Designing a minibinder against a Saganbacteria transcriptional repressor

The target is a transcriptional repressor from Saganbacteria, possibly just one domain of it. Its binding site is mostly helical and combines positively charged side chains with tyrosines and a few small residues. The binder has 93 residues.

Target sequence: MRNLTRATEHFKQALKERKLRFTRQREAVVNMFLAREGHVCVDELYYTLRKRYPHIGYATVCRTIKLLQQVNLAAEVNFFGGRRRFEPAFERPHHDHFICEKCGRITEFVDPEIEKKQDLICRKYGFKGKRHLMQIFGVCRKCNK

Starting binder: RLSPAERLRELLEDPEYQARVREIERATAGRDPLAFGRLVSVDLDPAYFRERGASEAEYDEVIDLVDRLPNVPSFDELVRRAEPLLAALEAER

A model of the two together, with the target as the first chain:
């Protein structure tokens, strides 16, 4: 279970360092987003938030997600031609993504042998790898009947 | 130094911004009534404000003002609904 209090404290501190405010609206966005399992587009998050916070602004949701991304608490998962989607990035093991081009389903995976080969390639080329993003586009099991 | 209200007014009067927002208006005509407002919110470019001397905190204040406006389906209605808010805030100076 991820420590949401630690992630929220990290965000508050980052905002303070940038002279930005941690408002009640931003808190609502952060709490709902960081608790998610999986990924969400801004529209989905906004409409979910409005059910409990009817005065929440769309610009606030967009801006808060961008701030979370800038401080490494949100990671963007893009796929070609689709909406920009985001997932929480705190205290999660590294993972890669399958993206279904028919239905848009995003599936998390990690393969230790792929991770090793990526590291070996970095060493072979003398490149100091810090992080990577790998996405495999195709057709998911449900769509590939 | 421009207030958040003055900065938003300058944006609304900028011809390049108006052209982009009218394109959004055309693209969202006949769709979900909130579609125009959502896309306009995405088009609030922090670089525009930074180039005009706004701090990141001042940009956040403009974002807060935009969120006080009702969702409307067109640019003309957006300007009409923004005017009382902007005028009131400018008068407080």
């Amino acid at each position: 279970m991820r420590n949401l209090t630690r992630a929220t404290e990290h965000f508050k501190q980052a905002l303070k360092e940038r002279k930005l405010r941690f408002t009640r609206q931003r808190e609502a966005v952060v709490n709902m987003f960081l608790a998610r399992e999986g990924h969400v587009c801004v529209d989905e998050l906004y409409y979910t938030l409005r059910k409990r916070y009817p005065h929440i602004g769309y610009a606030t949701v967009c801006r808060t997600i961008k701030l979370l991304q800038q401080v490494n608490l949100a990671a963007e998962v893009n796929f070609f031609g689709g909406r920009r989607r985001f997932e929480p990035a705190f205290e999660r093991p590294h993972h890669d993504h399958f993206i279904c081009e028919k239905c848009g389903r995003i599936t998390e995976f990690v393969d230790p042998e792929i991770e090793k080969k990526q590291d070996l390639i970095c060493r072979k080329y003398g490149f100091k790898g810090k992080r990577h993003l790998m996405q495999i586009f195709g057709v998911c099991r449900k769509c590939n009947k | 130094r421009l207030s958040p209200a003055e900065r938003l007014r300058e944006l609304l009067e900028d011809p390049e911004y108006q052209a982009r927002v009218r394109e959004i208006e055309r693209a969202t005509a006949g769709r979900d009534p909130l579609a125009f407002g959502r896309l306009v919110s995405v088009d609030l470019d922090p670089a525009y404000f930074r180039e005009r001397g706004a701090s990141e905190a001042e940009y956040d204040e403009v974002i807060d003002l935009v969120d006080r406006l009702p969702n409307v389906p067109s640019f003309d209605e957006l300007v009409r609904r923004a005017e009382p808010l902007l005028a009131a805030l400018e008068a407080e100076r």

All structures and binding effects here are computed, not measured, and may be mistaken. Each candidate makes one swap in the parent sequence, the best design so far, and is compared with it.

The starting binder presents two helices. Helix 3 meets target D43, Y46, Y47, Y58 and A59. Helix 5 faces target R18, R21, R26 and R63, along with the stretch from G57 to T60.

Candidate 1 is R38L. Binder R38, on helix 3, packs against target D43, Y46, Y47 and Y58, forming a salt bridge with D43 and a hydrogen bond to Y47. Computed binding goes down sharply. Leucine still touches all three tyrosines but makes neither polar interaction, which suggests that hydrophobic contact alone is insufficient here.

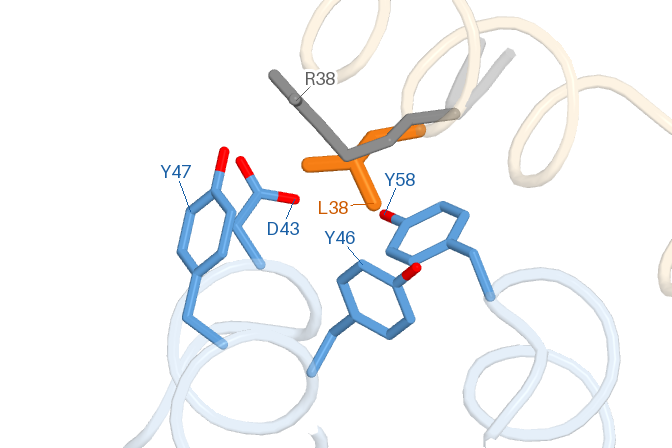
R38L near target D43, Y46, Y47 and Y58, with the old side chain gray, the new one orange and target residues blue. Each close-up shows one of several predicted models, with close polar atoms joined by dashes; the discussion ignores those that don't recur across predictions.

Candidate 2, R38I, replaces the same arginine, the partner of target D43 and the tyrosines, with a β-branched side chain. It ranks far lower. Isoleucine keeps the tyrosine contacts, and binder L34 gains one with target Y46. The polar interactions vanish again, so the missing charge is a likelier explanation than side-chain shape.

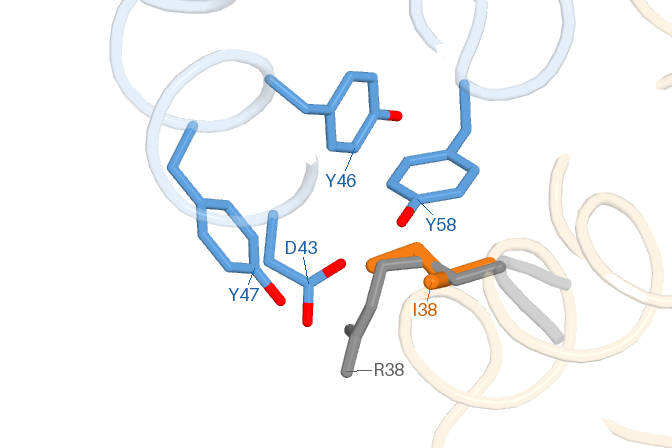
R38I with target D43, Y46, Y47 and Y58.

Candidate 3 is I63G, on helix 5, where the binder's isoleucine rests against target A59. Predicted affinity decreases. Glycine only grazes target A59 and R63. Nearby contacts rearrange: binder D64 and D67 gain salt bridges to target R63, E56 loses its own, and D60 touches target L20. These gains apparently cannot replace the packing on A59, and glycine may also weaken the helix.

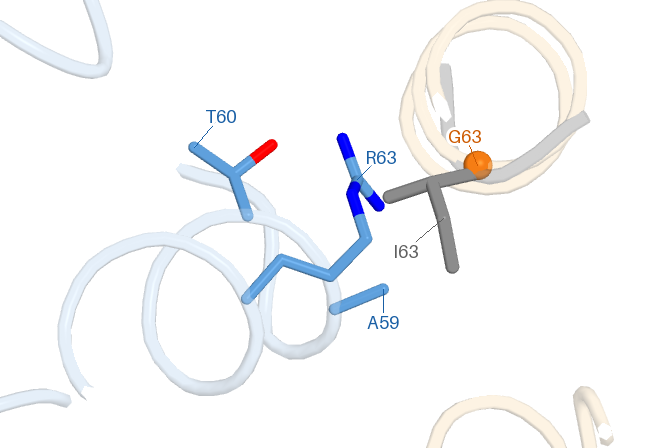
I63G beside target A59, T60 and R63.

Candidate 4, D67E, lengthens an acid on helix 5. Binder D67 lies against target G57 and A59 and hydrogen-bonds to the backbone of A59 and T60, as well as to the T60 side chain. The swap is predicted to be strongly deleterious. No reliable complex emerges. Aspartate is well suited to capping exposed backbone NH groups at the start of a helix, and an extra methylene probably spoils that geometry.

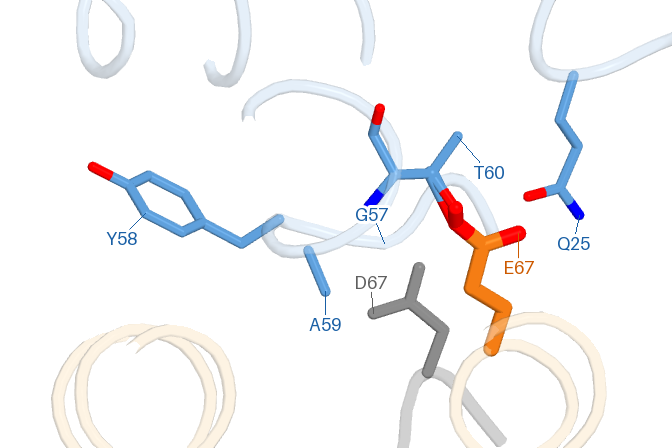
D67E among target Q25, G57, Y58, A59 and T60.

Candidate 5 is D67L, putting a nonpolar side chain in place of the aspartate that bonds to target A59 and T60. Computed binding drops steeply, and the binder's placement becomes uncertain. Leucine branches like aspartate but cannot accept hydrogen bonds, so it would likely leave the target backbone without a partner.

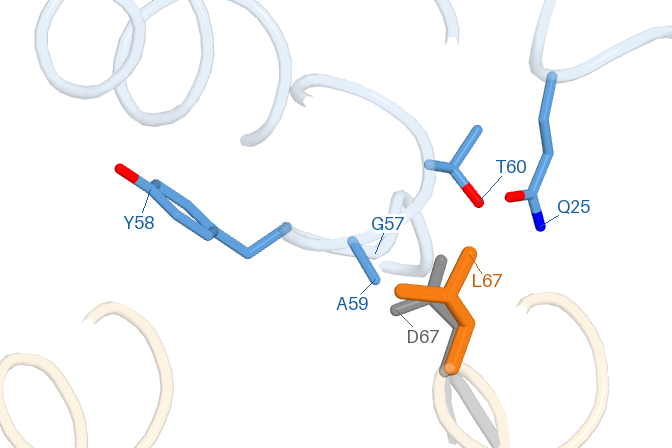
D67L laid onto the parent's pose, with target Q25 and G57 through T60.

Candidate 6, S41D, changes a helix 3 serine that sits against target Y58 and A59. It is predicted to impair binding severely. With no dependable pose, there are no new contacts to read. Plausibly the space is too tight for aspartate, whose charge would also be costly to bury.

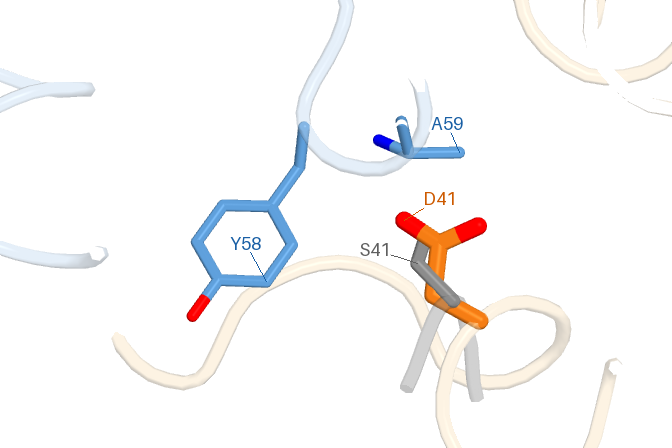
S41D superimposed on the parent's pose, next to target Y58 and A59.

Candidate 7 is D60E. Binder D60, on helix 5, forms salt bridges with target R26 and R63. This candidate ranks lower. Glutamate keeps both bridges and adds packing on target L20 and R63, while binder R38 slips away from target Y46 and Y47. The longer side chain may shift the binder, but the contacts do not clearly explain the decline.

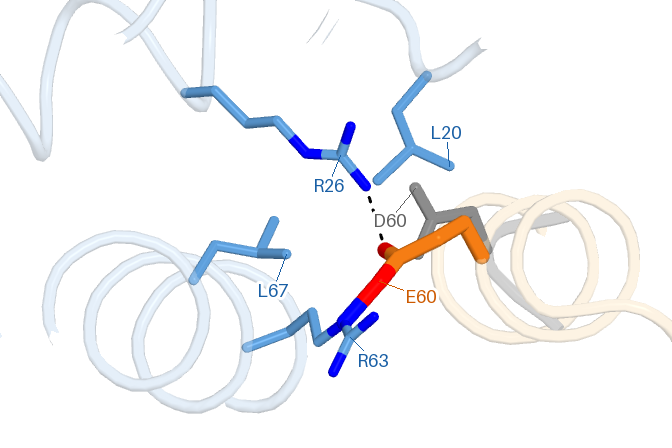
D60E with target L20, R26, R63 and L67.

Candidate 8, E56R, reverses a charge on helix 5. Binder E56 pairs with target R18 and R63 and touches L20. Predicted affinity decreases greatly, and the complex cannot be modelled with confidence. Losing two salt bridges is the likely cause, compounded by repulsion between the new arginine and those of the target.

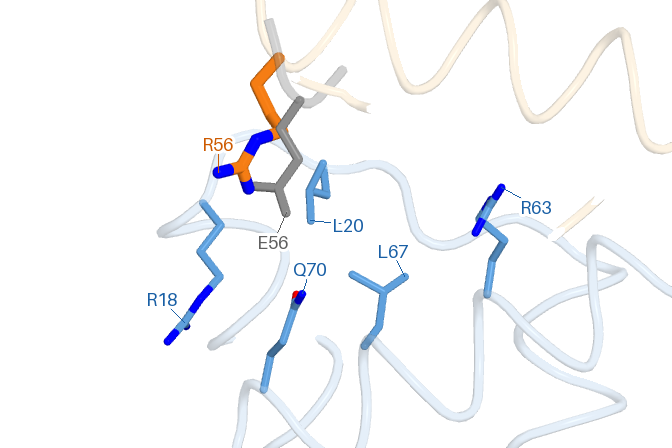
E56R facing target R18, L20, R63, L67 and Q70.

Candidate 9 is I63L, exchanging the isoleucine that contacts target A59 for its isomer. Computed binding goes down by a wide margin. Leucine packs against target R63 instead of A59. As with glycine, the A59 packing is lost, so isoleucine's particular shape seems to matter, though it is unclear why leucine fares worse than having no side chain.

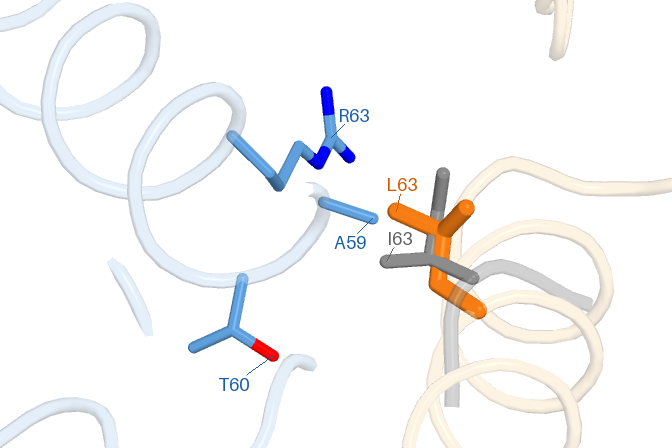
I63L alongside target A59, T60 and R63.

Candidate 10, G37Q, adds a side chain to helix 3 where the binder's glycine has no consistent contact with the target. The swap is predicted to improve binding and enters the parent sequence. Q37 packs against target Y58, binder L34 reaches Y46 and Y58, and binder S41 touches target C62. Binder R38 gives up its contacts with Y46 and Y47, including the hydrogen bond, but keeps its salt bridge to D43. The gain probably comes from covering Y58, perhaps helped by glutamine's greater helix propensity.

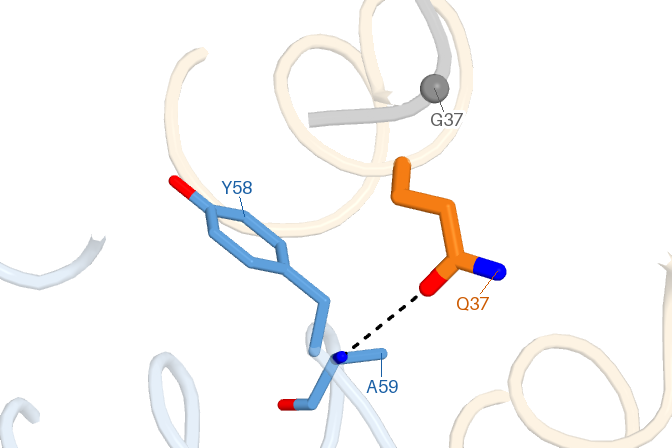
G37Q near target Y58 and A59, with the old binder laid onto the new pose.

Candidate 11 is E56W, placing a large aromatic where the binder's glutamate bridges target R18 and R63. It ranks much lower than the new parent sequence. Tryptophan only brushes target L20, R63 and Q70. Both swaps at this position remove the acid, which points to the salt bridges as its main contribution.

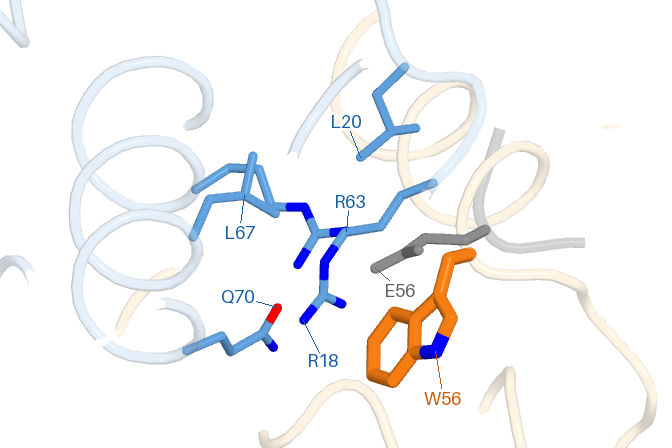
E56W with target R18, L20, R63, L67 and Q70.

Candidate 12, P46F, alters helix 4 of the binder, where the proline makes only glancing contact with target R63. Computed binding goes up, and the parent sequence now carries G37Q+P46F. F46 itself has no lasting target contact. However, binder D45 gains a salt bridge with target K66, and binder R38 no longer lies near the like charge of target R83. Packing of binder S41 on target C62 and of binder V66 on target A59 is lost. The benefit looks indirect: replacing the rigid proline may let the neighboring D45 reposition.

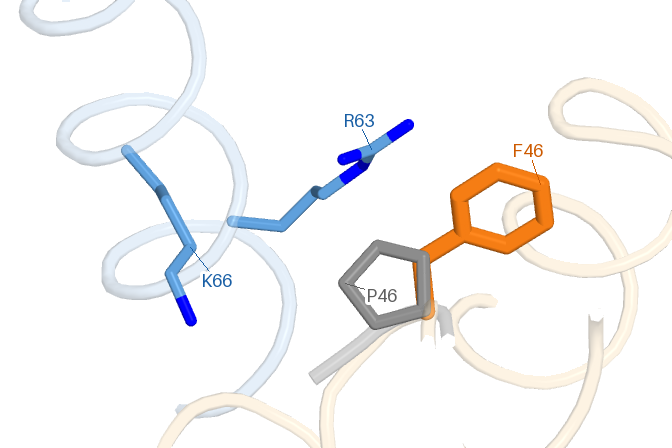
P46F with target R63 and K66.

Candidate 13 is I63N, a polar replacement for the isoleucine resting on target A59. The swap is predicted to be highly deleterious. Asparagine scarcely reaches target A59 or R63. Like glycine and leucine, it fails to pack on the alanine, supporting the idea that this spot needs a closely fitting hydrophobic side chain.

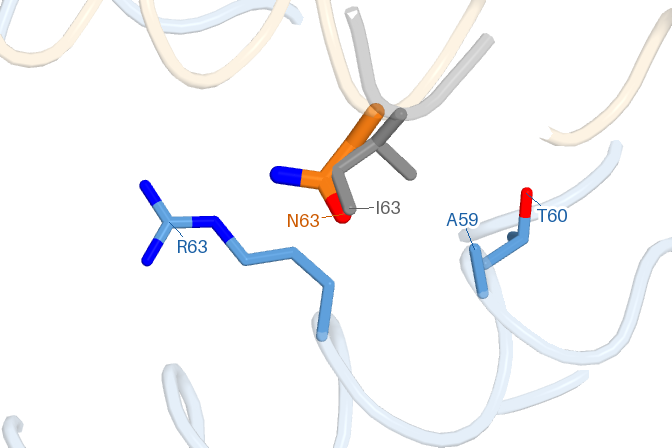
I63N near target A59, T60 and R63.

Candidate 14, S41F, enlarges the serine that, in the current parent sequence, packs against target A59. Predicted affinity falls steeply. Phenylalanine finds no stable contact. Binder R38 now touches target C62, but the salt bridge from binder D45 to target K66 and a hydrogen bond from binder N71 to target Y46 disappear. Together with S41D, this suggests there is room only for a small residue.

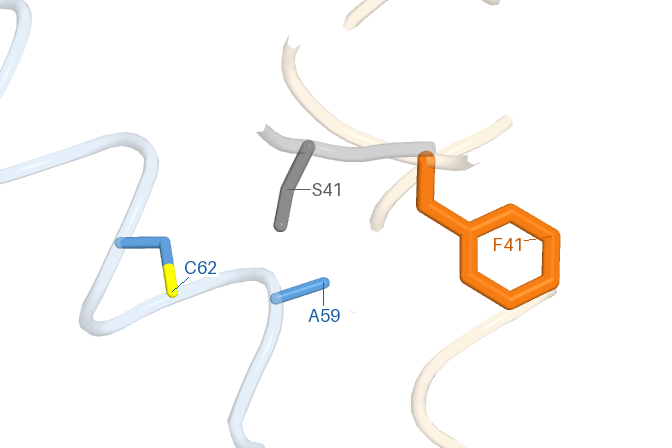
S41F beside target A59 and C62.

Candidate 15 is D60N, turning the acid that bridges target R26 and R63 into an amide. It is predicted to impair binding heavily, and no trustworthy pose is found. Asparagine is nearly the size of aspartate, so the lost charge is the probable cause. Given the glutamate result, both charge and length seem to count.

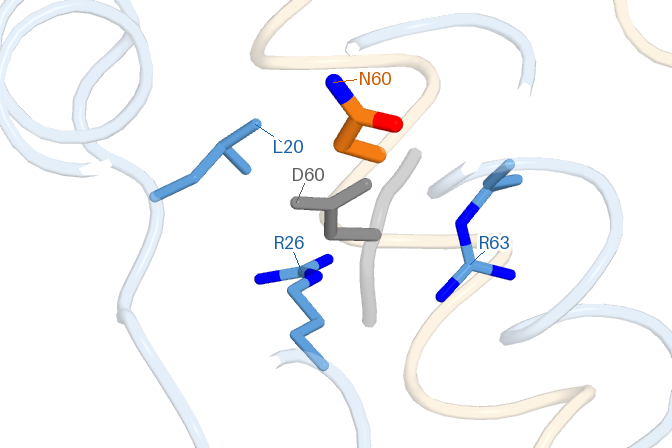
D60N with target L20, R26 and R63.

Candidate 16, D67R, puts a long, positive side chain in place of the aspartate bonded to target A59 and T60. Computed binding goes down drastically. Once more the binder has no well-defined placement. Arginine donates hydrogen bonds where an acceptor appears necessary, and all three swaps here are consistent with a need for a short acid.

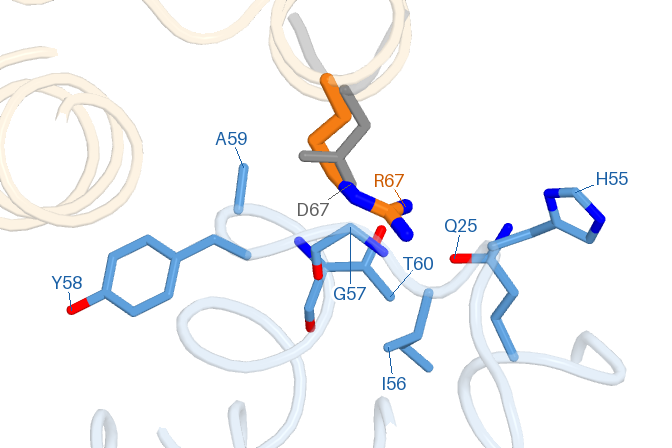
R67 of the D67R variant laid onto the parent's pose, with target Q25 and H55 through T60.

Candidate 17 is Q37M, replacing the glutamine that packs against target Y58 with a nonpolar side chain of similar length. It ranks far lower. Methionine makes no persistent contact, binder R38 loses a hydrogen bond to target Y58, and binder D45 loses its bridge to target K66. Since methionine also favors helices, helix propensity alone is unlikely to explain glutamine's advantage. Its amide may help position it against the ring.

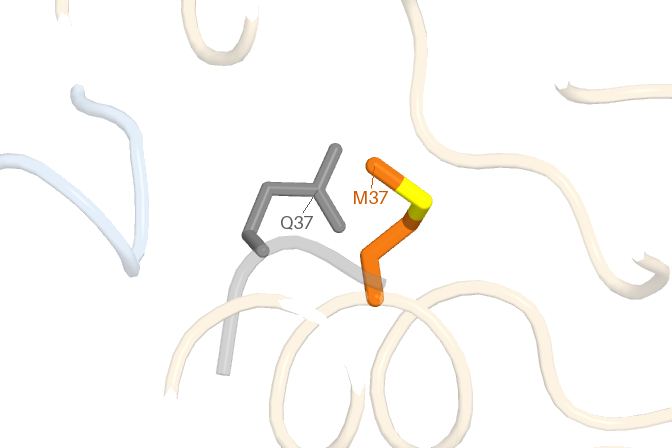
Q37M with the old binder laid onto the new pose and no target residue near enough to draw.

The best design overall is candidate 12, carrying G37Q+P46F. It ranks far higher than the starting binder, and its predicted interface is confident.

Final binder: RLSPAERLRELLEDPEYQARVREIERATAGRDPLAFQRLVSVDLDFAYFRERGASEAEYDEVIDLVDRLPNVPSFDELVRRAEPLLAALEAER

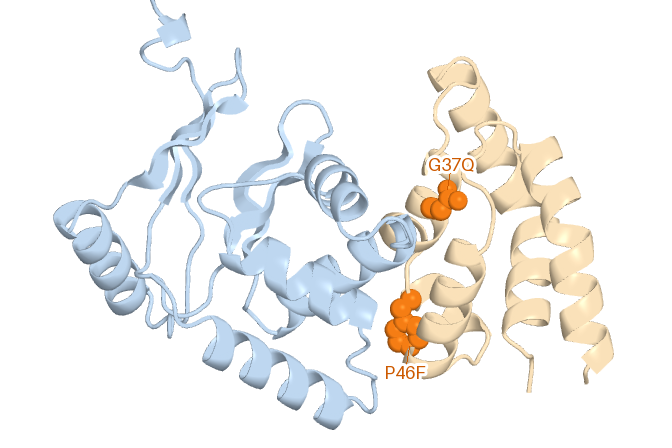
The final complex, with the target pale blue, the binder pale orange and the side chains that differ from the start as orange spheres.

For this target, the predictions favor an acidic helix 5 with precisely sized side chains: glutamate at binder position 56 for target R18 and R63, aspartate at 60 for R26 and R63, and aspartate at 67 for the backbone of A59 and T60. Isoleucine at 63 supplies the packing on target A59. Binder D64 also pairs with target R21, although no swap tests it.

On helix 3, they favor arginine at 38 for target D43, glutamine at 37 against target Y58, and a small residue such as serine at 41. Phenylalanine is preferred to proline at binder position 46, apparently because it helps D45 reach target K66. The changes to avoid are removing or reversing the charges at 38, 56, 60 and 67, lengthening the aspartates at 60 and 67, crowding position 41, and assuming that a similar side chain will serve at 37 or 63.